Researcher: The binder, a nanobody, covers a helical surface on a KfrA N-terminal DNA-binding domain-containing protein from Endozoicomonas.

The target sequence is: MESDNLEKLQHRVTEAEAFEASILRNLEETQHRVGECSERLTRLNSQMALLESSHEADEELAKKMDALKTELDDAEAVYREQTAQESRLQKMELDAINHLKVARNELKIAQLKSGS

The starting nanobody is: QVQLVESGGGLVQAGGSLRLSCAASGSTSGINYMGWYRQAPGKERELVAAIIVENGATYYADSVKGRFTISRDNAKNTVYLQMNSLKPEDTAVYYCAAYDGKTGKEYWGQGTQVTVSS

Here is the predicted structure of the unmutated complex.
């Protein structure tokens, strides 16, 4: 009975640890992807600024700007998707940390009560 | 690409139960967690429960802990949400989500309405 309760509490700690570790790994990978998306946007915006500073208005420049605008639209969409995912993972990680702290405290209290 | 198909929503009296299902199909090998979100009118979408594919670890929001159970059929890439002791506050559109850890893409179902009458 008492040893069964400690086993259940230890399992909850182990499960909370596994969940937190998995979410943290996903968060770190997403933060790396957000960084890559940000770098791509910086590069594309710089390229667009250079084309926009040209005073020559010809068909080839217009085609280059149209292609770059399409690339910028795609890069912005991916950036929004990745930052939204980062936000969800950050909240999930914070919640996982708090649940882990609670689970560890409950196990510690139960261990002290059992005279361990 | 991954497609998520939800089922099991409906109208139920307070204190009742419902079981939601979400089947994932397509290129699912990179999916590393699946879960359920819900969105009530005028509120933000919130995570309800999640399960990690590789180790089966689960998470529950405090508001549903002890009442809801998430489970997964690994062979079918299907997750379930068993919802017991339902309350009017559980009324929302429930969305299945899957996260591909290899690509960073997140996939969403179209949602299923759960309505709990008092």
């Amino acid at each position: 009975m008492e040893s069964d309760n400690l086993e259940k509490l230890q399992h909850r700690v182990t499960e909370a640890e596994a969940f937190e570790a998995s979410i943290l790994r996903n968060l770190e990978e997403t933060q790396h992807r957000v960084g890559e998306c940000s770098e791509r946007l910086t590069r594309l915006n710089s390229q667009m600024a250079l084309l926009e500073s040209s005073h020559e208005a010809d068909e080839e420049l217009a085609k280059k700007m149209d292609a770059l605008k399409t690339e910028l639209d795609d890069a912005e969409a991916v950036y929004r998707e990745q930052t939204a995912q980062e936000s969800r993972l950050q909240k999930m990680e914070l919640d996982a940390i708090n649940h882990l702290k609670v689970a560890r405290n409950e196990l510690k209290i139960a261990q002290l009560k059992s005279g361990s | 690409q991954v497609q998520l198909v939800e089922s099991g929503g409906g109208l139920v009296q307070a204190g009742g139960s419902l079981r939601l299902s979400c089947a994932a199909s397509g290129s699912t090998s990179g999916i590393n967690y699946m879960g359920w979100y819900r969105q009530a009118p005028g509120k933000e979408r919130e995570l309800v429960a999640a399960i990690i594919v590789e180790n089966g670890a689960t998470y529950y929001a405090d508001s549903v802990k002890g009442r809801f159970t998430i489970s997964r059929d690994n062979a079918k890439n299907t997750v379930y949400l068993q919802m017991n002791s339902l309350k009017p506050e559980d009324t929302a559109v429930y969305y299945c989500a899957a996260y591909d850890g290899k690509t960073g893409k997140e996939y969403w179902g179209q949602g299923t309405q759960v309505t709990v009458s008092s």

Modeller: That surface has a hydrophobic patch, the target's Phe19, Ile23, Leu89 and Met92, bordered by polar and charged residues. All structures and binding effects here are computed, not measured. Numbering runs sequentially along each chain, without an antibody scheme. Each step mutates the template, the best nanobody so far.

Researcher: Would it bind better or worse after Tyr33Ile + Glu54Arg + Gly104Arg?

Modeller: Far worse, by prediction, with no reliable pose. In CDR1, Tyr33 lies against the target's Ile23, Leu89 and Met92 and hydrogen-bonds to Gln85. CDR2's Glu54 pairs with target Arg25, and the backbone of CDR3's Gly104 bonds to target Gln82. Lost aromatic packing, charge repulsion or crowding could each be responsible.

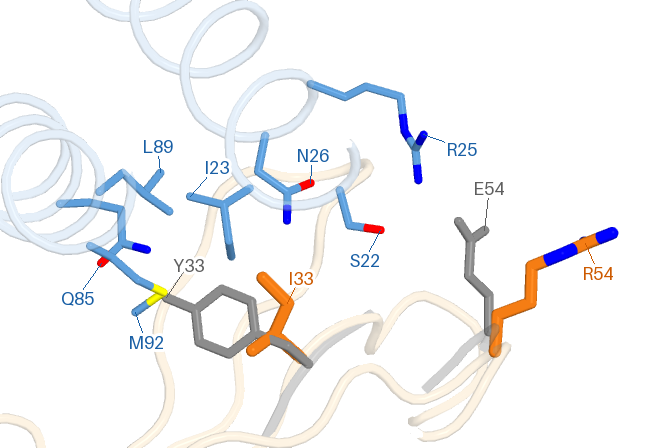
Tyr33Ile and Glu54Arg overlaid on the template's pose near target Ile23, Arg25 and Met92, with old side chains gray, new ones orange and target residues blue. Only one of the repeated predictions is pictured each time, with dashes for its possible hydrogen bonds; only those that persist from model to model count as bonds in the text.

Researcher: True or false: Glu54Trp + Tyr59Arg + Thr103Asn would favor binding.

Modeller: False; the prediction is much poorer, and the pose uncertain. Tryptophan cannot keep the salt bridge to target Arg25. Arginine replaces a CDR2 ring that rests on the target's Phe19, Asp95 and His99, while CDR3's Thr103 only grazes target Arg33. The first two seem likelier causes, but neither is isolated.

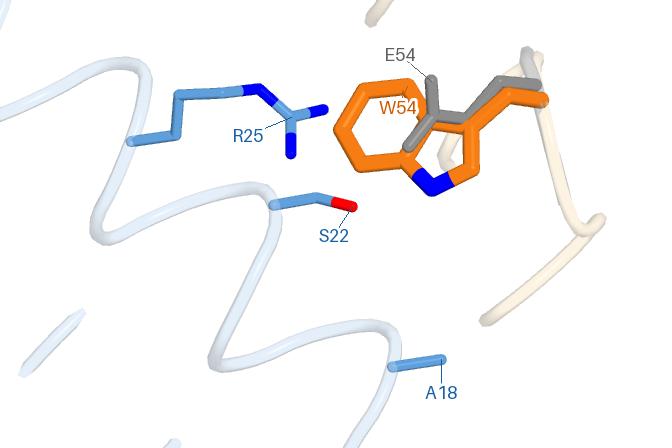
Glu54Trp overlaid on the template's pose beside target Ala18, Ser22 and Arg25.

Researcher: Does Ile52Leu + Tyr59Gln + Gly101Ala weaken or strengthen binding?

Modeller: Neither; predicted binding is steady, and the template stays. In CDR2, Leu52 keeps the target's Phe19 and Ser22 but loses Ile23. Gln59 still touches Phe19 and trades a hydrogen bond to Asp95 for one to His99. CDR3's Ala101 loses the backbone bond to target Arg33. Elsewhere the Glu54 salt bridge goes and Gly104 gains a bond to target Gln85, so gains and losses may cancel.

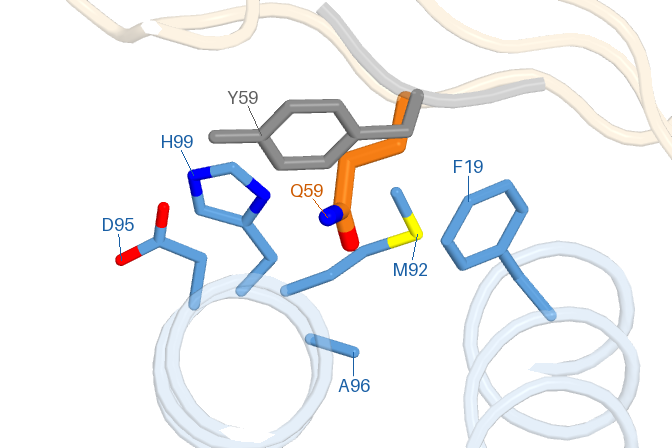
Tyr59Gln among target Phe19, Asp95, Ala96 and His99.

Researcher: Better or worse with Ala57Gln alone?

Modeller: Much worse, apparently, with no dependable modelled pose. CDR2's Ala57 sits against the target's Ala18 and Phe19, where there is probably too little room for a long polar side chain.

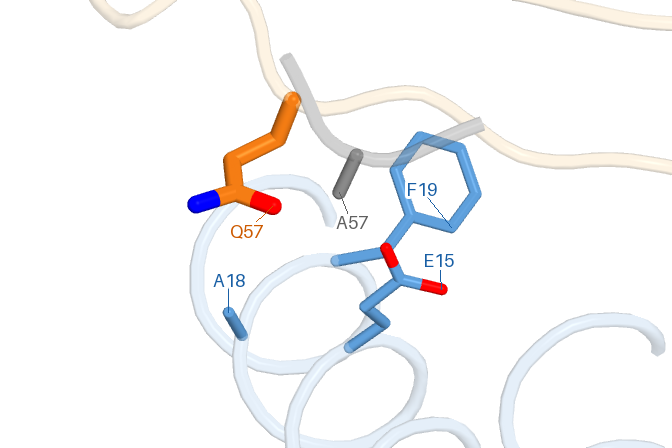
Ala57Gln beside target Glu15, Ala18 and Phe19.

Researcher: True or false: Glu106Arg would help.

Modeller: False; it is expected to hurt greatly, and no convincing pose emerges. CDR3's Glu106 leans on the target's Gln85 and forms a salt bridge with Arg88. Reversing its charge presumably turns attraction into repulsion.

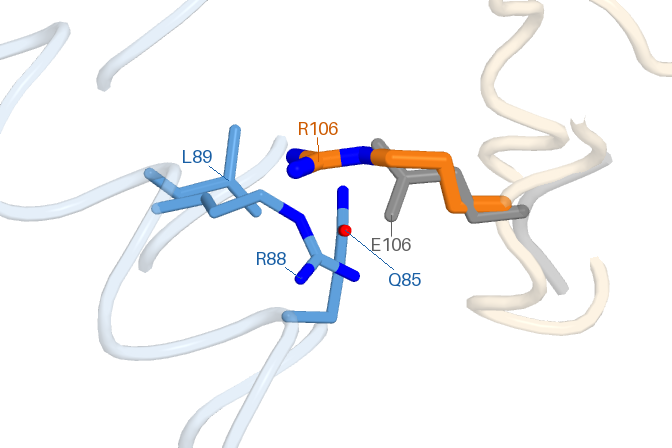
Glu106Arg overlaid on the template's pose near target Gln85, Arg88 and Leu89.

Researcher: Does Ile52Tyr weaken or strengthen binding?

Modeller: It weakens predicted binding sharply, leaving the pose unresolved. Ile52 fits against the target's Phe19, Ser22 and Ile23. Leucine is tolerated there in combination, so the larger, rigid ring is the likely problem.

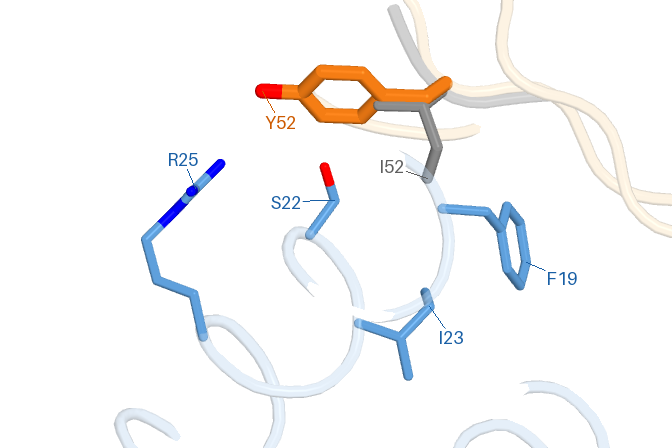
Ile52Tyr overlaid on the template's pose by target Phe19, Ser22 and Ile23.

Researcher: Would binding be better or worse after Asn32His?

Modeller: Better, as modelled, so this becomes the template. CDR1's Asn32 hydrogen-bonds to target Asn26. Histidine keeps that bond and also lays its ring against Asn26, which may outweigh the lost contact between framework Trp108 and target Arg88.

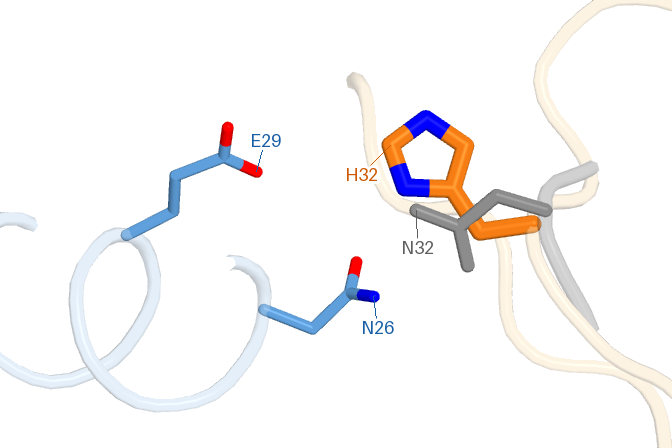
Asn32His near target Asn26 and Glu29.

Researcher: True or false: His32Arg + Ala50Gly + Ile52Phe would favor binding.

Modeller: False; computed binding falls steeply, without a trustworthy pose. Arginine replaces the ring at target Asn26, and glycine removes a CDR2 methyl group touching target Phe19. Phe52 puts an aromatic where tyrosine fared badly, making it a suspect, though the blame cannot be divided.

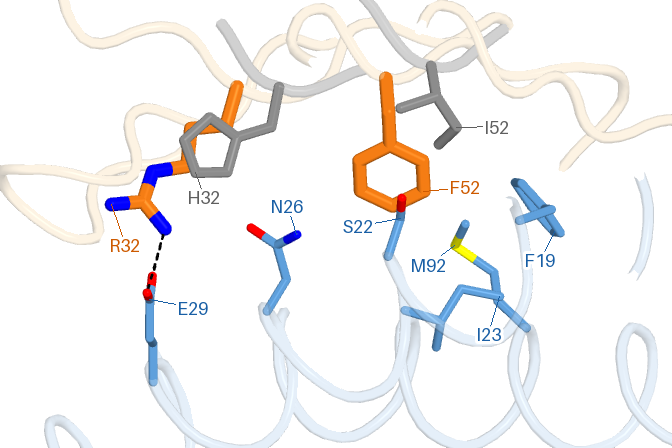
Ile52Phe and His32Arg near target Phe19, Ser22, Ile23 and Asn26.

Researcher: Does Tyr59Phe weaken or strengthen it?

Modeller: It strengthens the predicted binding and is carried forward. Both rings contact the target's Phe19, Asp95 and His99, so the contacts don't explain the gain. Tyr59's initial hydrogen bond to Asp95 is already absent in the template; shedding an unpaired hydroxyl may make the ring easier to bury.

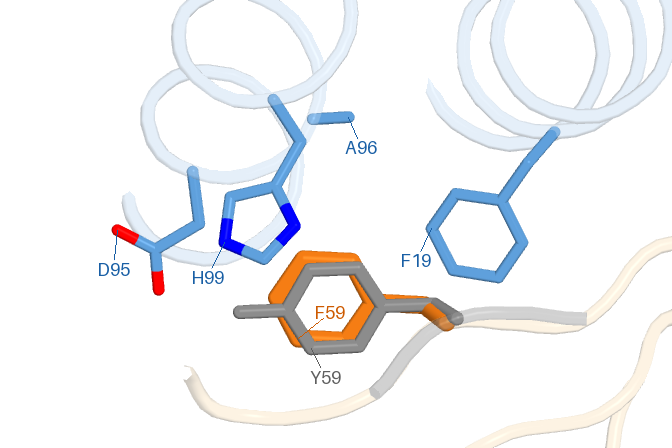
Tyr59Phe against target Phe19, Asp95 and His99.

Researcher: Better or worse after Phe59Ala?

Modeller: Far worse in the prediction, which settles on no firm pose. A methyl group probably cannot span the target's Phe19, Asp95 and His99. Glutamine reaches that area in step three, so filling the space may matter more than aromaticity itself.

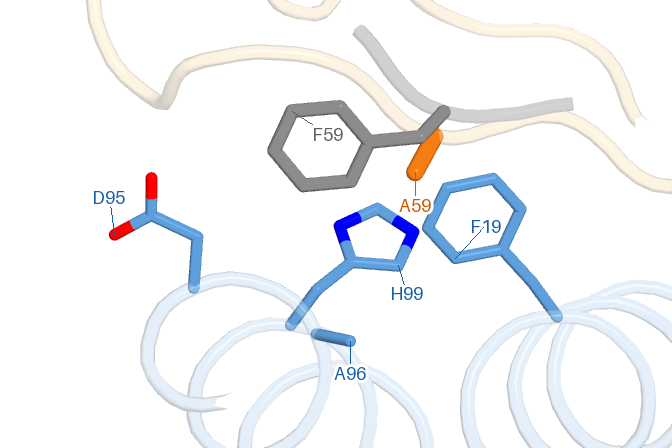
Phe59Ala facing target Phe19, Asp95 and His99.

Researcher: True or false: Lys102Arg would improve binding.

Modeller: False; modelled binding is essentially unaffected, and lysine stays. This CDR3 position bonds to target Arg33 through its backbone, which either residue can do.

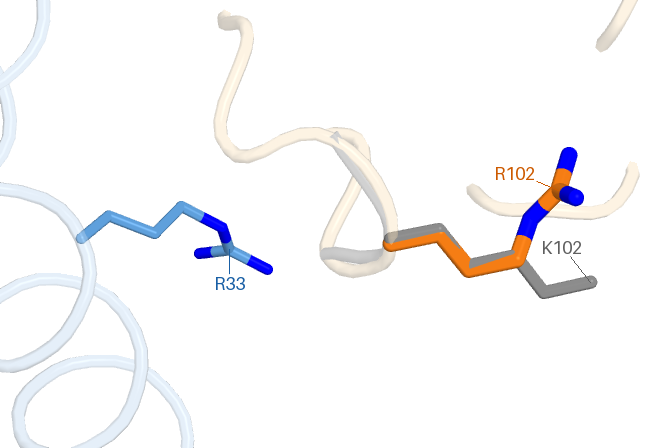
Lys102Arg beside target Arg33.

Researcher: Does His32Tyr + Ile52Leu + Gly101Ala weaken or strengthen binding?

Modeller: It is predicted to weaken it greatly, with no credible pose. The template uses these positions to contact the target's Asn26, the patch around Phe19, and Arg33, respectively. Leu52 and Ala101 appear together in the neutral third step, which points toward Tyr32 being too bulky, but the backgrounds differ.

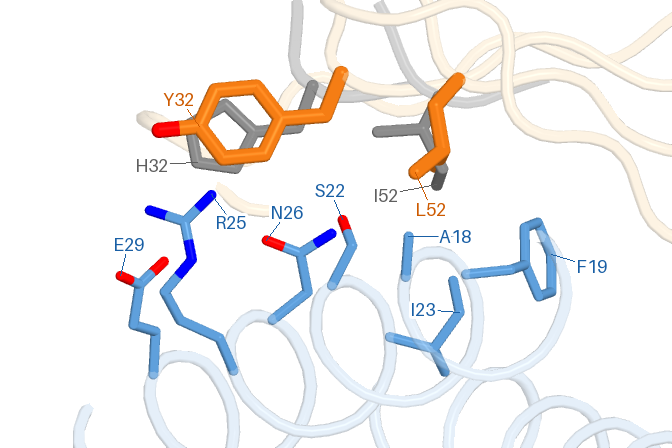
Ile52Leu and His32Tyr near target Phe19, Ser22, Ile23 and Asn26.

Researcher: Would it bind better or worse with Ile52Val + Tyr99Gln + Gly104Ser?

Modeller: Much worse, by prediction. Val52 loses target Ile23. CDR3's Tyr99 lies across the target's Asn26, Gln85 and Leu89 and hydrogen-bonds to Thr30 and Arg33; glutamine manages only a bond to Asn26 and contact with Leu89. Ser104 takes over the bonds to Thr30 and Arg33 but gives up Gln82. Plausibly the new polar contacts cannot repay the lost packing, though no mutation is isolated.

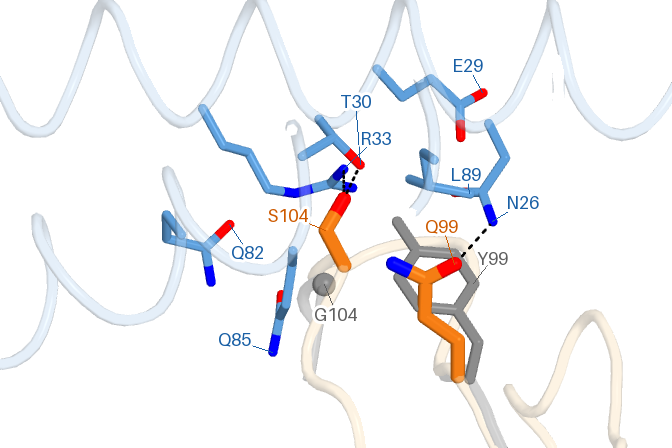
Tyr99Gln and Gly104Ser near target Asn26, Thr30, Arg33 and Leu89.

Researcher: True or false: His32Ser + Gly101His + Thr103Ile would favor binding.

Modeller: True, as computed, and all three enter the template. Ser32 keeps the hydrogen bond to target Asn26 without the ring's packing. His101 retains the backbone bond to target Arg33 and adds a hydrogen bond to Glu29. Ile103, like threonine, only brushes the target, and Tyr33 and Glu106 lose their contacts with target Gln85. The Glu29 bond is an appealing explanation, but the credit belongs to the set.

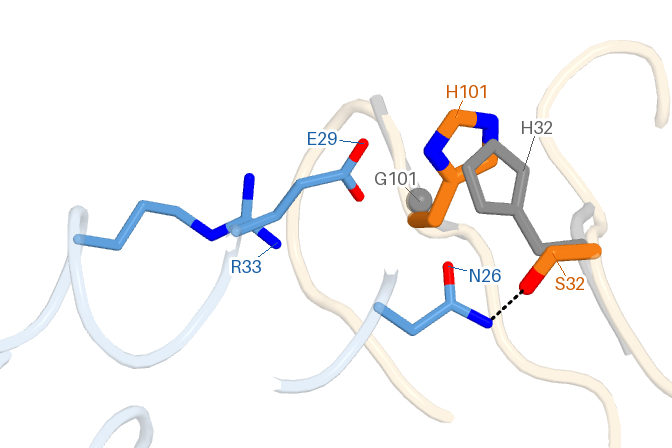
Gly101His and His32Ser near target Asn26, Glu29 and Arg33.

Researcher: Does Ser32Glu weaken or strengthen binding?

Modeller: It weakens it, the prediction says, so serine stays. Glu32 keeps the bond to target Asn26, rests against it and gains a salt bridge with Arg25. However, His101 loses its bond to target Glu29, and Tyr99 its contact with Leu89. A local gain seems to come at CDR3's expense.

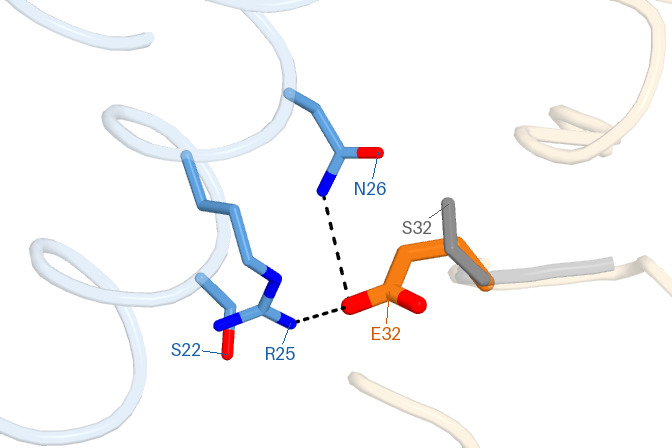
Ser32Glu beside target Ser22, Arg25 and Asn26.

Researcher: Better or worse after Gly56Asn?

Modeller: Neither; predicted binding is similar, and glycine stays. Either residue at this CDR2 position scarcely reaches target Glu15. Neighboring Asn55 loses its hydrogen bond to target Ser22, at no evident cost.

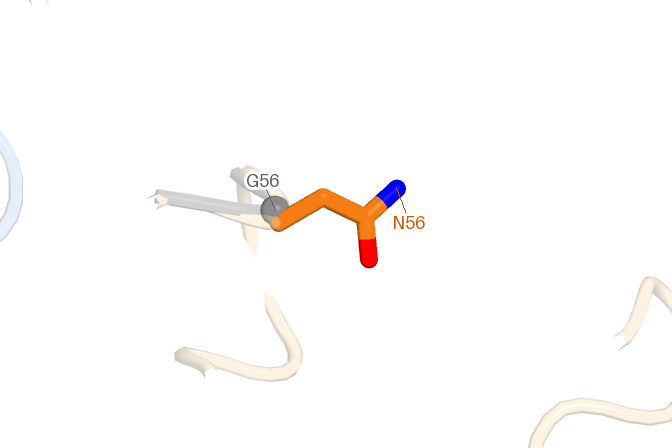
Gly56Asn, with no target residue close enough to be drawn.

Researcher: Which design is best overall?

Modeller: The template from step fourteen, carrying Asn32Ser + Tyr59Phe + Gly101His + Thr103Ile relative to the start. It is predicted to bind far better than the starting nanobody, with a confidently modelled interface.

Its sequence is: QVQLVESGGGLVQAGGSLRLSCAASGSTSGISYMGWYRQAPGKERELVAAIIVENGATFYADSVKGRFTISRDNAKNTVYLQMNSLKPEDTAVYYCAAYDHKIGKEYWGQGTQVTVSS

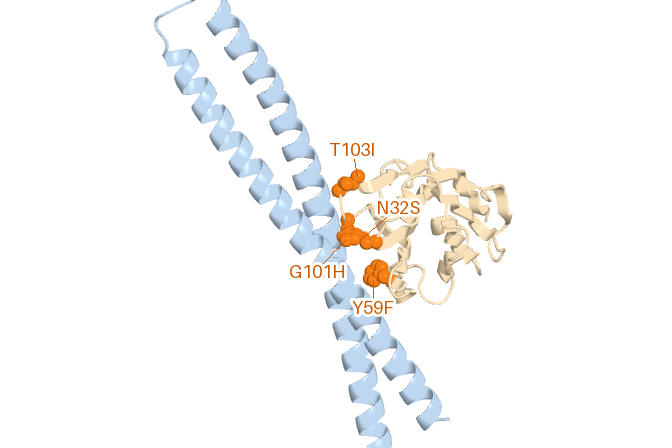
The final complex, with the target pale blue, the binder pale orange and side chains that differ from the start as orange spheres.

Researcher: So what does this target want from a binder?

Modeller: The predictions favor close-fitting cover for its hydrophobic patch. Around target Phe19, that means small residues at binder positions 50 and 57, an aliphatic one such as isoleucine at 52, and phenylalanine at 59. Tyr33 and Tyr99 cover the region around target Leu89, though neither is changed alone.

At the polar rim, they favor a compact hydrogen-bonding residue at 32 for target Asn26, and glutamate at 106 for Arg88. The best design also pairs Glu54 with target Arg25 and His101 with Glu29, with less direct evidence for either. Binder positions 56 and 102 tolerate the changes tried.

The predictions argue against rings at 52, extra bulk at 57, alanine at 59, positive charge facing the target's arginines, and glutamate at 32, whose new salt bridge comes with losses elsewhere.